# Designing a helical minibinder against a hemerythrin family protein

The binder covered a mostly helical surface of a hemerythrin family protein from Rhodospirillales. Nonpolar and aromatic side chains filled the middle of this surface, charged ones lined its edges, and a loop closed one end.

Target sequence: MDPVVWQESWSVGNDSLDDDHKRLVSIINRVSDSMSDGQDPVWLLNDLKSYAKYHFDREEALMEAAEIEGLVEHKETHRMFVEWLTTLQATINLPEARFILLEAANEYLRDWLGRHILGTDMQYKGRI

Starting binder sequence: QSEREERRRAIAILERSIARLRASRRRIEAESGPDDEYAPSMIEMMDRQISTLEQALDILRRAQ

Backbone model:
Amino acid sequence: MDPVVWQESWSVGNDSLDDDHKRLVSIINRVSDSMSDGQDPVWLLNDLKSYAKYHFDREEALMEAAEIEGLVEHKETHRMFVEWLTTLQATINLPEARFILLEAANEYLRDWLGRHILGTDMQYKGRI
Amino acid sequence: QSEREERRRAIAILERSIARLRASRRRIEAESGPDDEYAPSMIEMMDRQISTLEQALDILRRAQ
Repeated sequence: MDPVVWQESWSVGNDSLDDDHKRLVSIINRVSDSMSDGQDPVWLLNDLKSYAKYHFDREEALMEAAEIEGLVEHKETHRMFVEWLTTLQATINLPEARFILLEAANEYLRDWLGRHILGTDMQYKGRI
Repeated sequence: QSEREERRRAIAILERSIARLRASRRRIEAESGPDDEYAPSMIEMMDRQISTLEQALDILRRAQ
């Protein structure tokens, strides 16, 4: 399975947030690799959730200080992502559902960051 | 016995998460206009999340 590769077109014009996004790409690729190799991704999902929360808090604070429109919707996107990961973590140890949840996580995570950046974060590019 | 409790807890978690996702989906759809370029992608991703959780929920309910 090909890794998610950082694209320069994904830059939001803020070096710190771009570094956060690069780190999220790295963690998502490690989760995907672990699932493909049949290894247990639980630690990586914990790392992803923790880093995503750290990144979202910083991003939201910058958006709020700059009075960026659409902050409420942006926060909702972040909340739904964290809730999805929390649901996955709470249910992934049940053997009956494990395969379905892992397959969905792999598919979803690979698409999520790029779609979020291009669909949502570009609205604040150059303003934070 | 412990396994049955874990399954019941997981079922409840899935039910709550699906309900919250559906409520959010309804809100986004109701508040978006025909020119909203952002909402269709978000709704598509939410529908994928809901479908996956519903499949897991069905599996766990049948295992009871």

The 64-residue binder laid two helices across the site. Helix 1 ran from the target's loop, around Leu94, towards target Glu76, and helix 2 returned past target Tyr108 and Trp84. All structures and outcomes described here were computed, and none was measured. Below, every change is in the binder, and target residues are identified as such.

## Variant 1

The change p.Arg7Glu was predicted to destabilize the complex. In helix 1, Arg7 had formed a salt bridge with target Glu96. Glutamate put a negative charge beside that same carboxylate, probably turning attraction into repulsion. The starting design was kept.

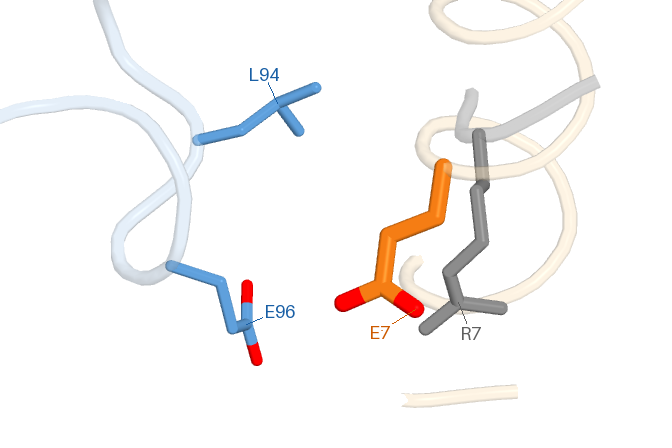
The p.Arg7Glu change is shown with the old side chain in gray, the new one in orange, and target Leu94 and Glu96 in blue. Only one of the repeated predictions is pictured each time, with dashes for its possible hydrogen bonds; some don't hold up in repeat predictions, and the text doesn't count them.

## Variant 2

Together, p.Glu6Phe, p.Leu14Ile, p.Arg20Pro and p.Leu53Tyr were expected to reduce affinity sharply, and were discarded. Glu6 had only grazed target Leu94, but Leu14 had rested on target Thr91, Arg20 had paired with target Glu83, and Leu53 had covered target Trp84 and Thr87. The variant could not be placed reliably. Proline, which removes the charge and interrupts helical hydrogen bonding, was a plausible but unproven cause.

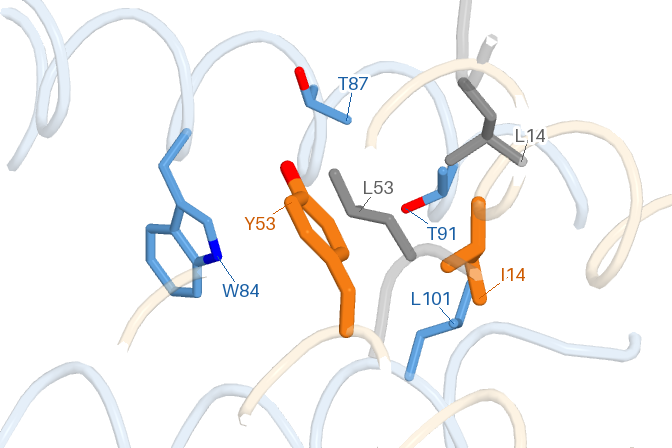
The p.Leu53Tyr and p.Leu14Ile changes appear with target Trp84, Thr87, Thr91 and Leu101.

## Variant 3

With p.Ser24Asp, the modelled interaction got much stronger. Ser24, in helix 1, had hydrogen-bonded to target Glu76. Aspartate instead formed a salt bridge with target Arg79 and lay against target Met80, which binder Ile28 now also reached. These gains apparently outweighed the nearby negative charges of target Glu76 and Glu83, and Thr52's lost contact with target Trp84. This became the best design so far.

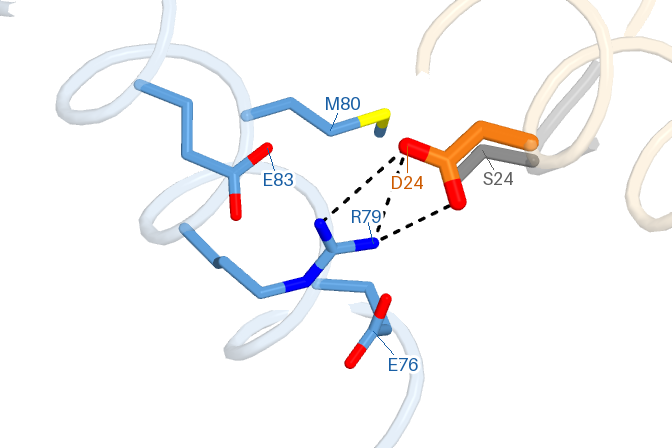
The p.Ser24Asp change appears with target Glu76, Arg79, Met80 and Glu83.

## Variant 4

Adding p.Ala10Tyr and p.Gln49Trp was predicted to stabilize the complex, and both were carried forward. Tyr10 touched target Leu94, as alanine had. In helix 2, Trp49 kept glutamine's contacts with target Trp84 and Tyr108 and added target Ala104 and Ala105. Larger rings may have buried more nonpolar surface, offsetting losses such as Arg48's salt bridge to target Asp111, but neither change was made alone.

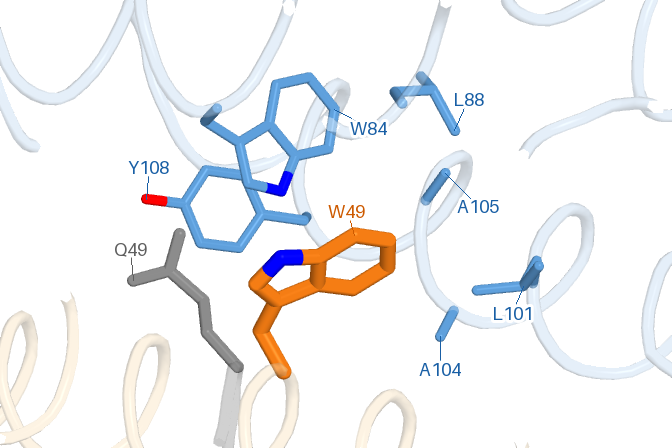
The p.Gln49Trp change appears with target Trp84, Leu88, Leu101, Ala104, Ala105 and Tyr108.

## Variant 5

The modelled interaction became far weaker with p.Ser17Asp, p.Arg20Pro, p.Asp24Gly and p.Leu60Asn, so none was kept. The replaced side chains had supplied, respectively, a hydrogen bond to target Thr87, salt bridges to target Glu83 and Arg79, and contact with target Leu94. No dependable binding geometry emerged. Besides removing those side chains, the variant may have unsettled helix 1 through its proline and glycine.

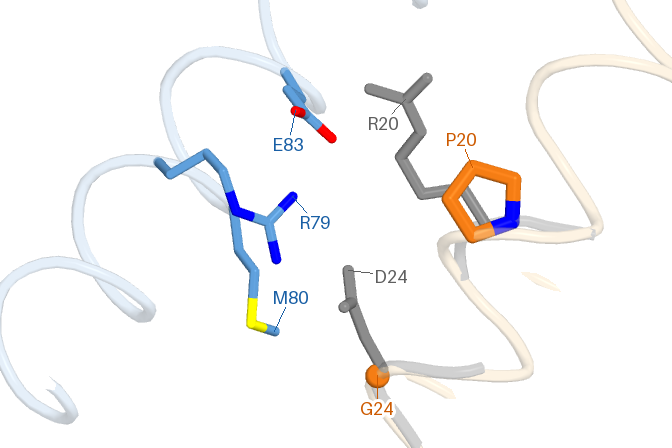
The p.Asp24Gly and p.Arg20Pro changes, overlaid on the earlier design's pose, appear with target Arg79, Met80 and Glu83.

## Variant 6

The change p.Glu6Gln left predicted affinity about the same. Neither side chain made a lasting target contact from this helix 1 position, which probably explained why removing the charge mattered little. Glu6 stayed.

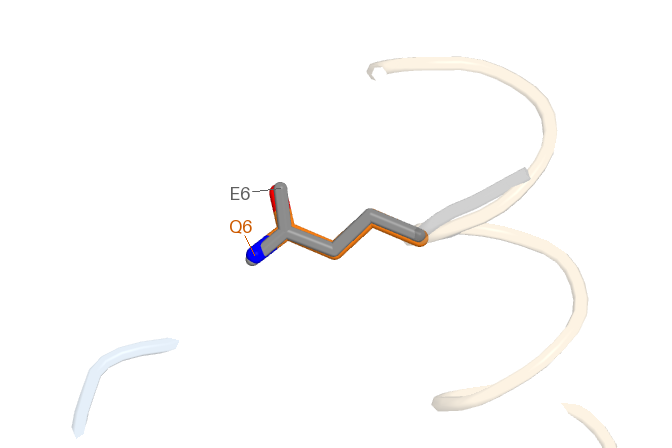
The p.Glu6Gln change is shown with no target residue near enough to draw.

## Variant 7

Combining p.Tyr10Phe, p.Ser17Arg, p.Ile28Leu and p.Leu60Pro was predicted to destabilize the complex greatly. Tyr10 and Leu60 had both met target Leu94, Ser17 had bonded to target Thr87, and Ile28 had touched target Met80. The new arrangement was too uncertain to interpret. Proline in helix 2 or a bulky arginine at position 17 could have contributed, and all four changes were dropped.

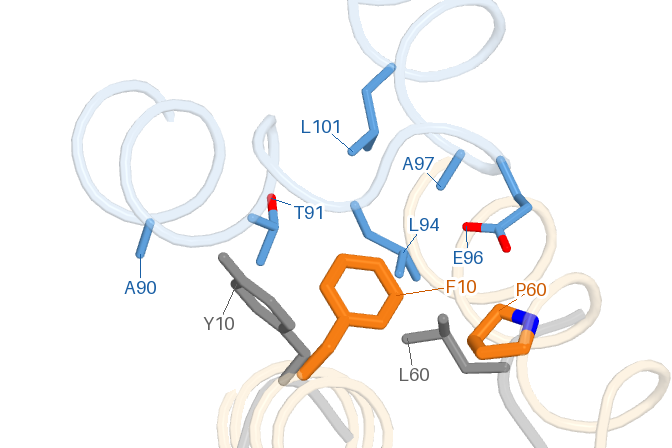
The p.Tyr10Phe and p.Leu60Pro changes appear with target Ala90, Thr91, Leu94, Glu96, Ala97 and Leu101.

## Variant 8

The pair p.Glu6Gln and p.Leu60Tyr was expected to reduce affinity and was not retained. Position 6 remained unengaged. Tyr60 kept leucine's contact with target Leu94 and reached target Glu96, hydrogen-bonding to its backbone. However, Ile13 and Leu14 lost target Ala90 and Thr91, and Ser17 lost its hydrogen bond to target Thr87. Accommodating the ring may therefore have disturbed helix 1.

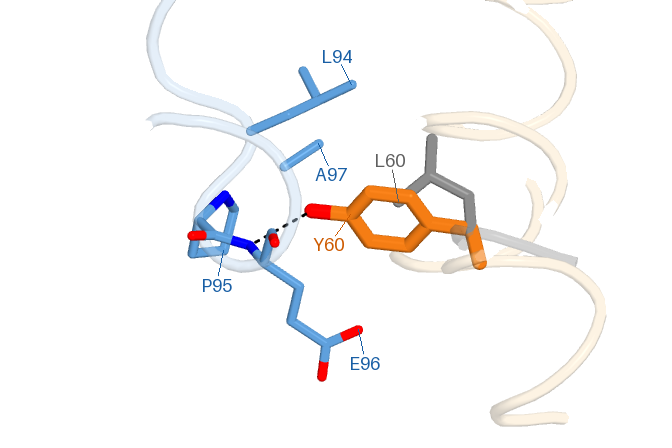
The p.Leu60Tyr change appears with target Leu94, Pro95, Glu96 and Ala97.

## Variant 9

With p.Met45Glu and p.Arg48Asn in helix 2, the modelled interaction weakened greatly. Met45 had nestled among target Tyr108, Asp111, Trp112 and Arg115, whereas glutamate offered only a salt bridge to that arginine. Position 48 lost a marginal contact with target Glu107. An ion pair seemed a poor replacement for methionine's broad packing, although the two changes were not separated. Neither was kept.

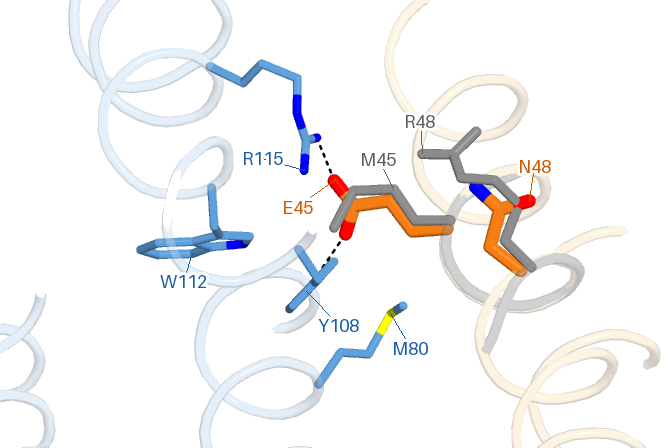
The p.Met45Glu and p.Arg48Asn changes appear with target Met80, Tyr108, Trp112 and Arg115, the old binder overlaid on the new pose.

## Variant 10

On its own, p.Ile59Ala was predicted to destabilize the complex. Near the end of helix 2, both side chains touched target Glu96, though alanine presumably covered less surface. Elsewhere, Tyr38 lost target Leu118 while Arg48 regained its salt bridge to target Asp111, so the contacts gave no clear explanation. The variant was set aside.

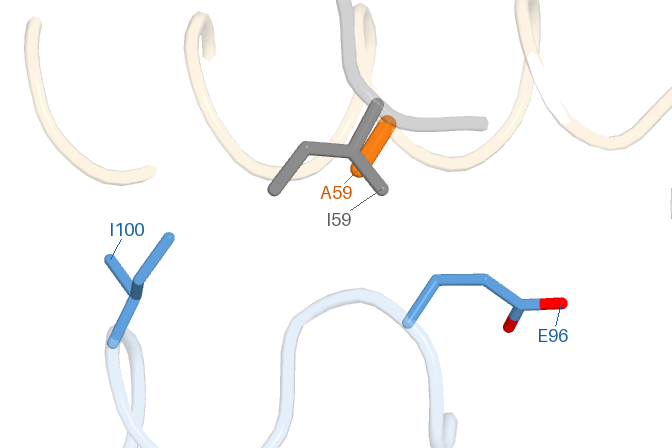
The p.Ile59Ala change appears with target Glu96 and Ile100.

## Variant 11

Lower affinity was expected from p.Trp49Pro. Proline still met target Trp84 and Tyr108, but no longer reached target Ala104 and Ala105, and binder Ile28 lost target Met80. Reduced packing may have been the cost in this design, so Trp49 remained.

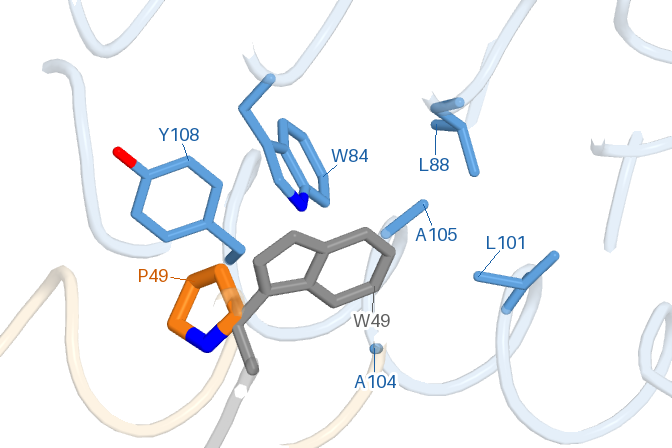
The p.Trp49Pro change appears with target Trp84, Leu88, Leu101, Ala104, Ala105 and Tyr108.

## Variant 12

The changes p.Arg20Tyr and p.Asp24Gln made the modelled interaction much weaker and were discarded. Tyr20 leaned on target Glu83 and Gln24 on target Met80, but the salt bridges to target Glu83 and Arg79 were gone. This suggested that complementary charge mattered along this edge, without showing which bridge mattered more.

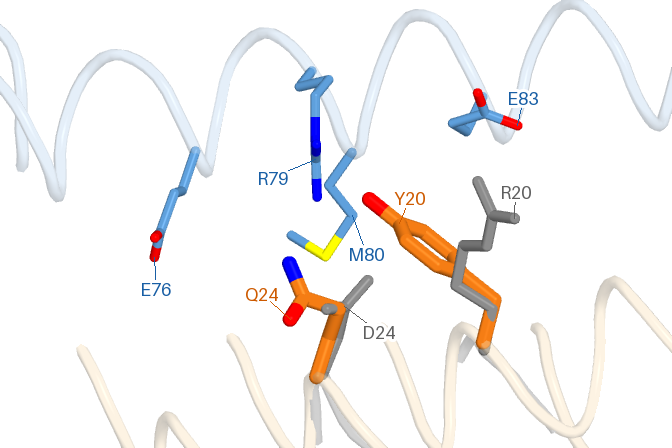
The p.Asp24Gln and p.Arg20Tyr changes appear with target Glu76, Arg79, Met80 and Glu83.

## Variant 13

Together, p.Met42Glu, p.Leu53Phe, p.Ile59Ala and p.Leu60Tyr were expected to enhance affinity, and all four entered the best design so far. Position 42 stayed peripheral. Leu53 had merely brushed target Leu101, whereas Phe53 sat against target Trp84, Thr87, Leu88 and Leu101, a largely nonpolar patch suited to a ring. Ala59 kept target Glu96 and added target Ala97. Tyr60 spread beyond leucine's contact with target Leu94, hydrogen-bonding to the backbone of target Thr91 and Leu94.

Ala59 and Tyr60 had each appeared in a variant predicted to be weaker. Their effects may have depended on their neighbours, or other gains may have covered their cost.

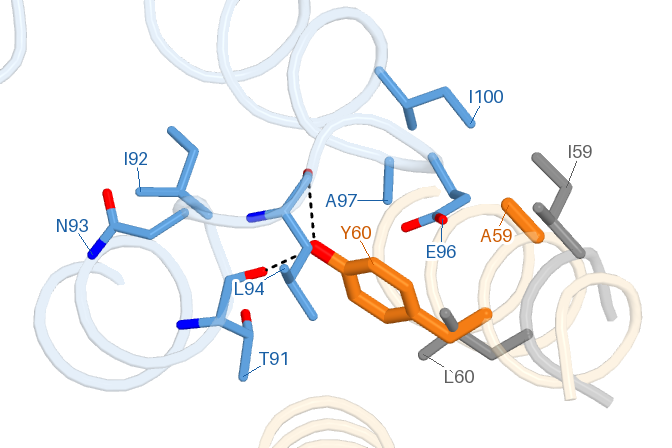
The p.Leu60Tyr and p.Ile59Ala changes appear with target Thr91, Ile92, Asn93, Leu94, Glu96, Ala97 and Ile100.

## Variant 14

Introducing p.Ile13Thr and p.Glu37Arg was predicted to destabilize the complex, and neither was kept. Position 13 still touched target Thr91, while position 37, in the binder's loop, had no persistent partner before or after. The losses lay elsewhere: Tyr10's hydrogen bond to the backbone of target Asn93, and Tyr60's packing against target Thr91.

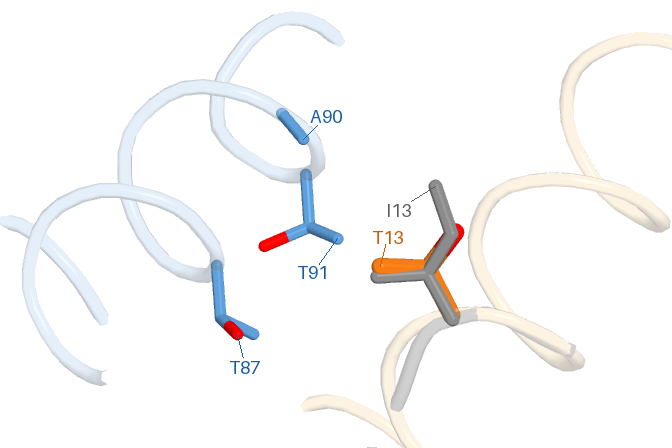
The p.Ile13Thr change appears with target Thr87, Ala90 and Thr91.

## Variant 15

Alone, p.Ile13Thr also weakened the modelled interaction, so Ile13 stayed. Threonine again touched target Thr91, and the same Tyr10 and Tyr60 contacts disappeared without any change at position 37. The larger, nonpolar isoleucine probably helped seat the binder against the target's loop.

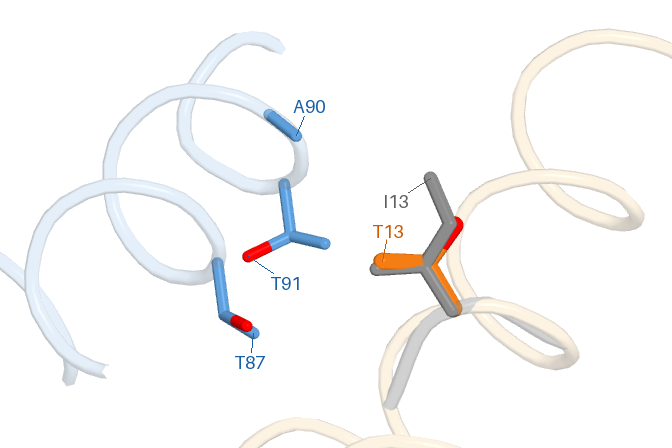
Target Thr87, Ala90 and Thr91 are drawn around the p.Ile13Thr change.

## Variant 16

With p.Ser17Gly and p.Trp49Pro, predicted affinity was essentially unchanged, and the variant was not adopted. Glycine lost serine's hydrogen bond to target Thr87. Proline kept target Trp84 and Tyr108 but gave up target Met80, Phe81 and Trp112. A few contacts formed elsewhere, including Ile13 with target Ala90, but they did not readily explain why two residues that usually disfavor helices were tolerated.

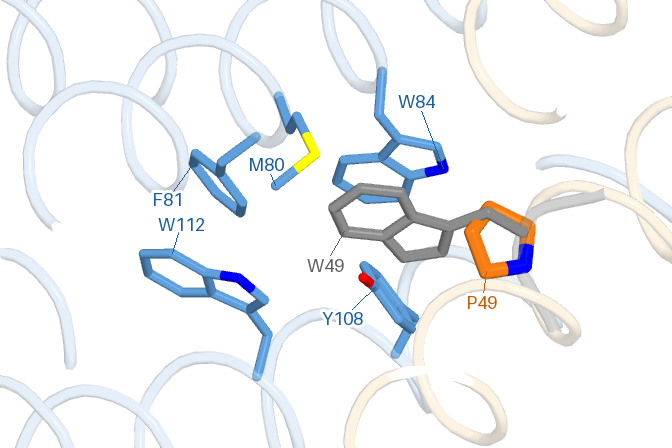
The p.Trp49Pro change appears with target Met80, Phe81, Trp84, Tyr108 and Trp112.

## The resulting design

Variant 13 was the best overall, with a confidently modelled interface and much higher expected affinity than the start. It carried p.Ala10Tyr, p.Ser24Asp, p.Met42Glu, p.Gln49Trp, p.Leu53Phe, p.Ile59Ala and p.Leu60Tyr.

Final binder sequence: QSEREERRRYIAILERSIARLRADRRRIEAESGPDDEYAPSEIEMMDRWISTFEQALDAYRRAQ

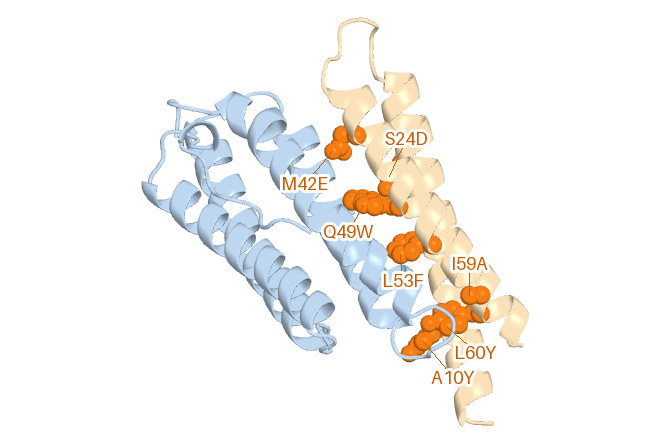
The whole final complex shows the target in pale blue and the binder in pale orange, with side chains that differ from the start as orange spheres.

## What this target wants from a binder

On helix 1, the predictions favored complementary charges: Arg7 opposite target Glu96, Arg20 opposite target Glu83, and Asp24 opposite target Arg79, the last being the only gain traced to a single change. They also preferred nonpolar Ile13 to threonine beside target Thr91.

On helix 2, they favored large hydrophobic side chains, with Met45, Trp49 and Phe53 covering the patch around target Trp84, Tyr108 and Trp112. Tyr10 and Tyr60 added packing and hydrogen bonds to the backbone around the target's loop. Support for these five came mostly from combined changes, and results at positions 49 and 60 varied with context.

The predictions argued against reversing the charge at position 7, removing both central salt bridges, making positions 45 and 48 acidic and neutral together, or shortening Ile59 alone. Helical prolines were risky: every variant with one at position 20 or 60 lacked a reliable pose, although Pro49 was tolerated in one setting.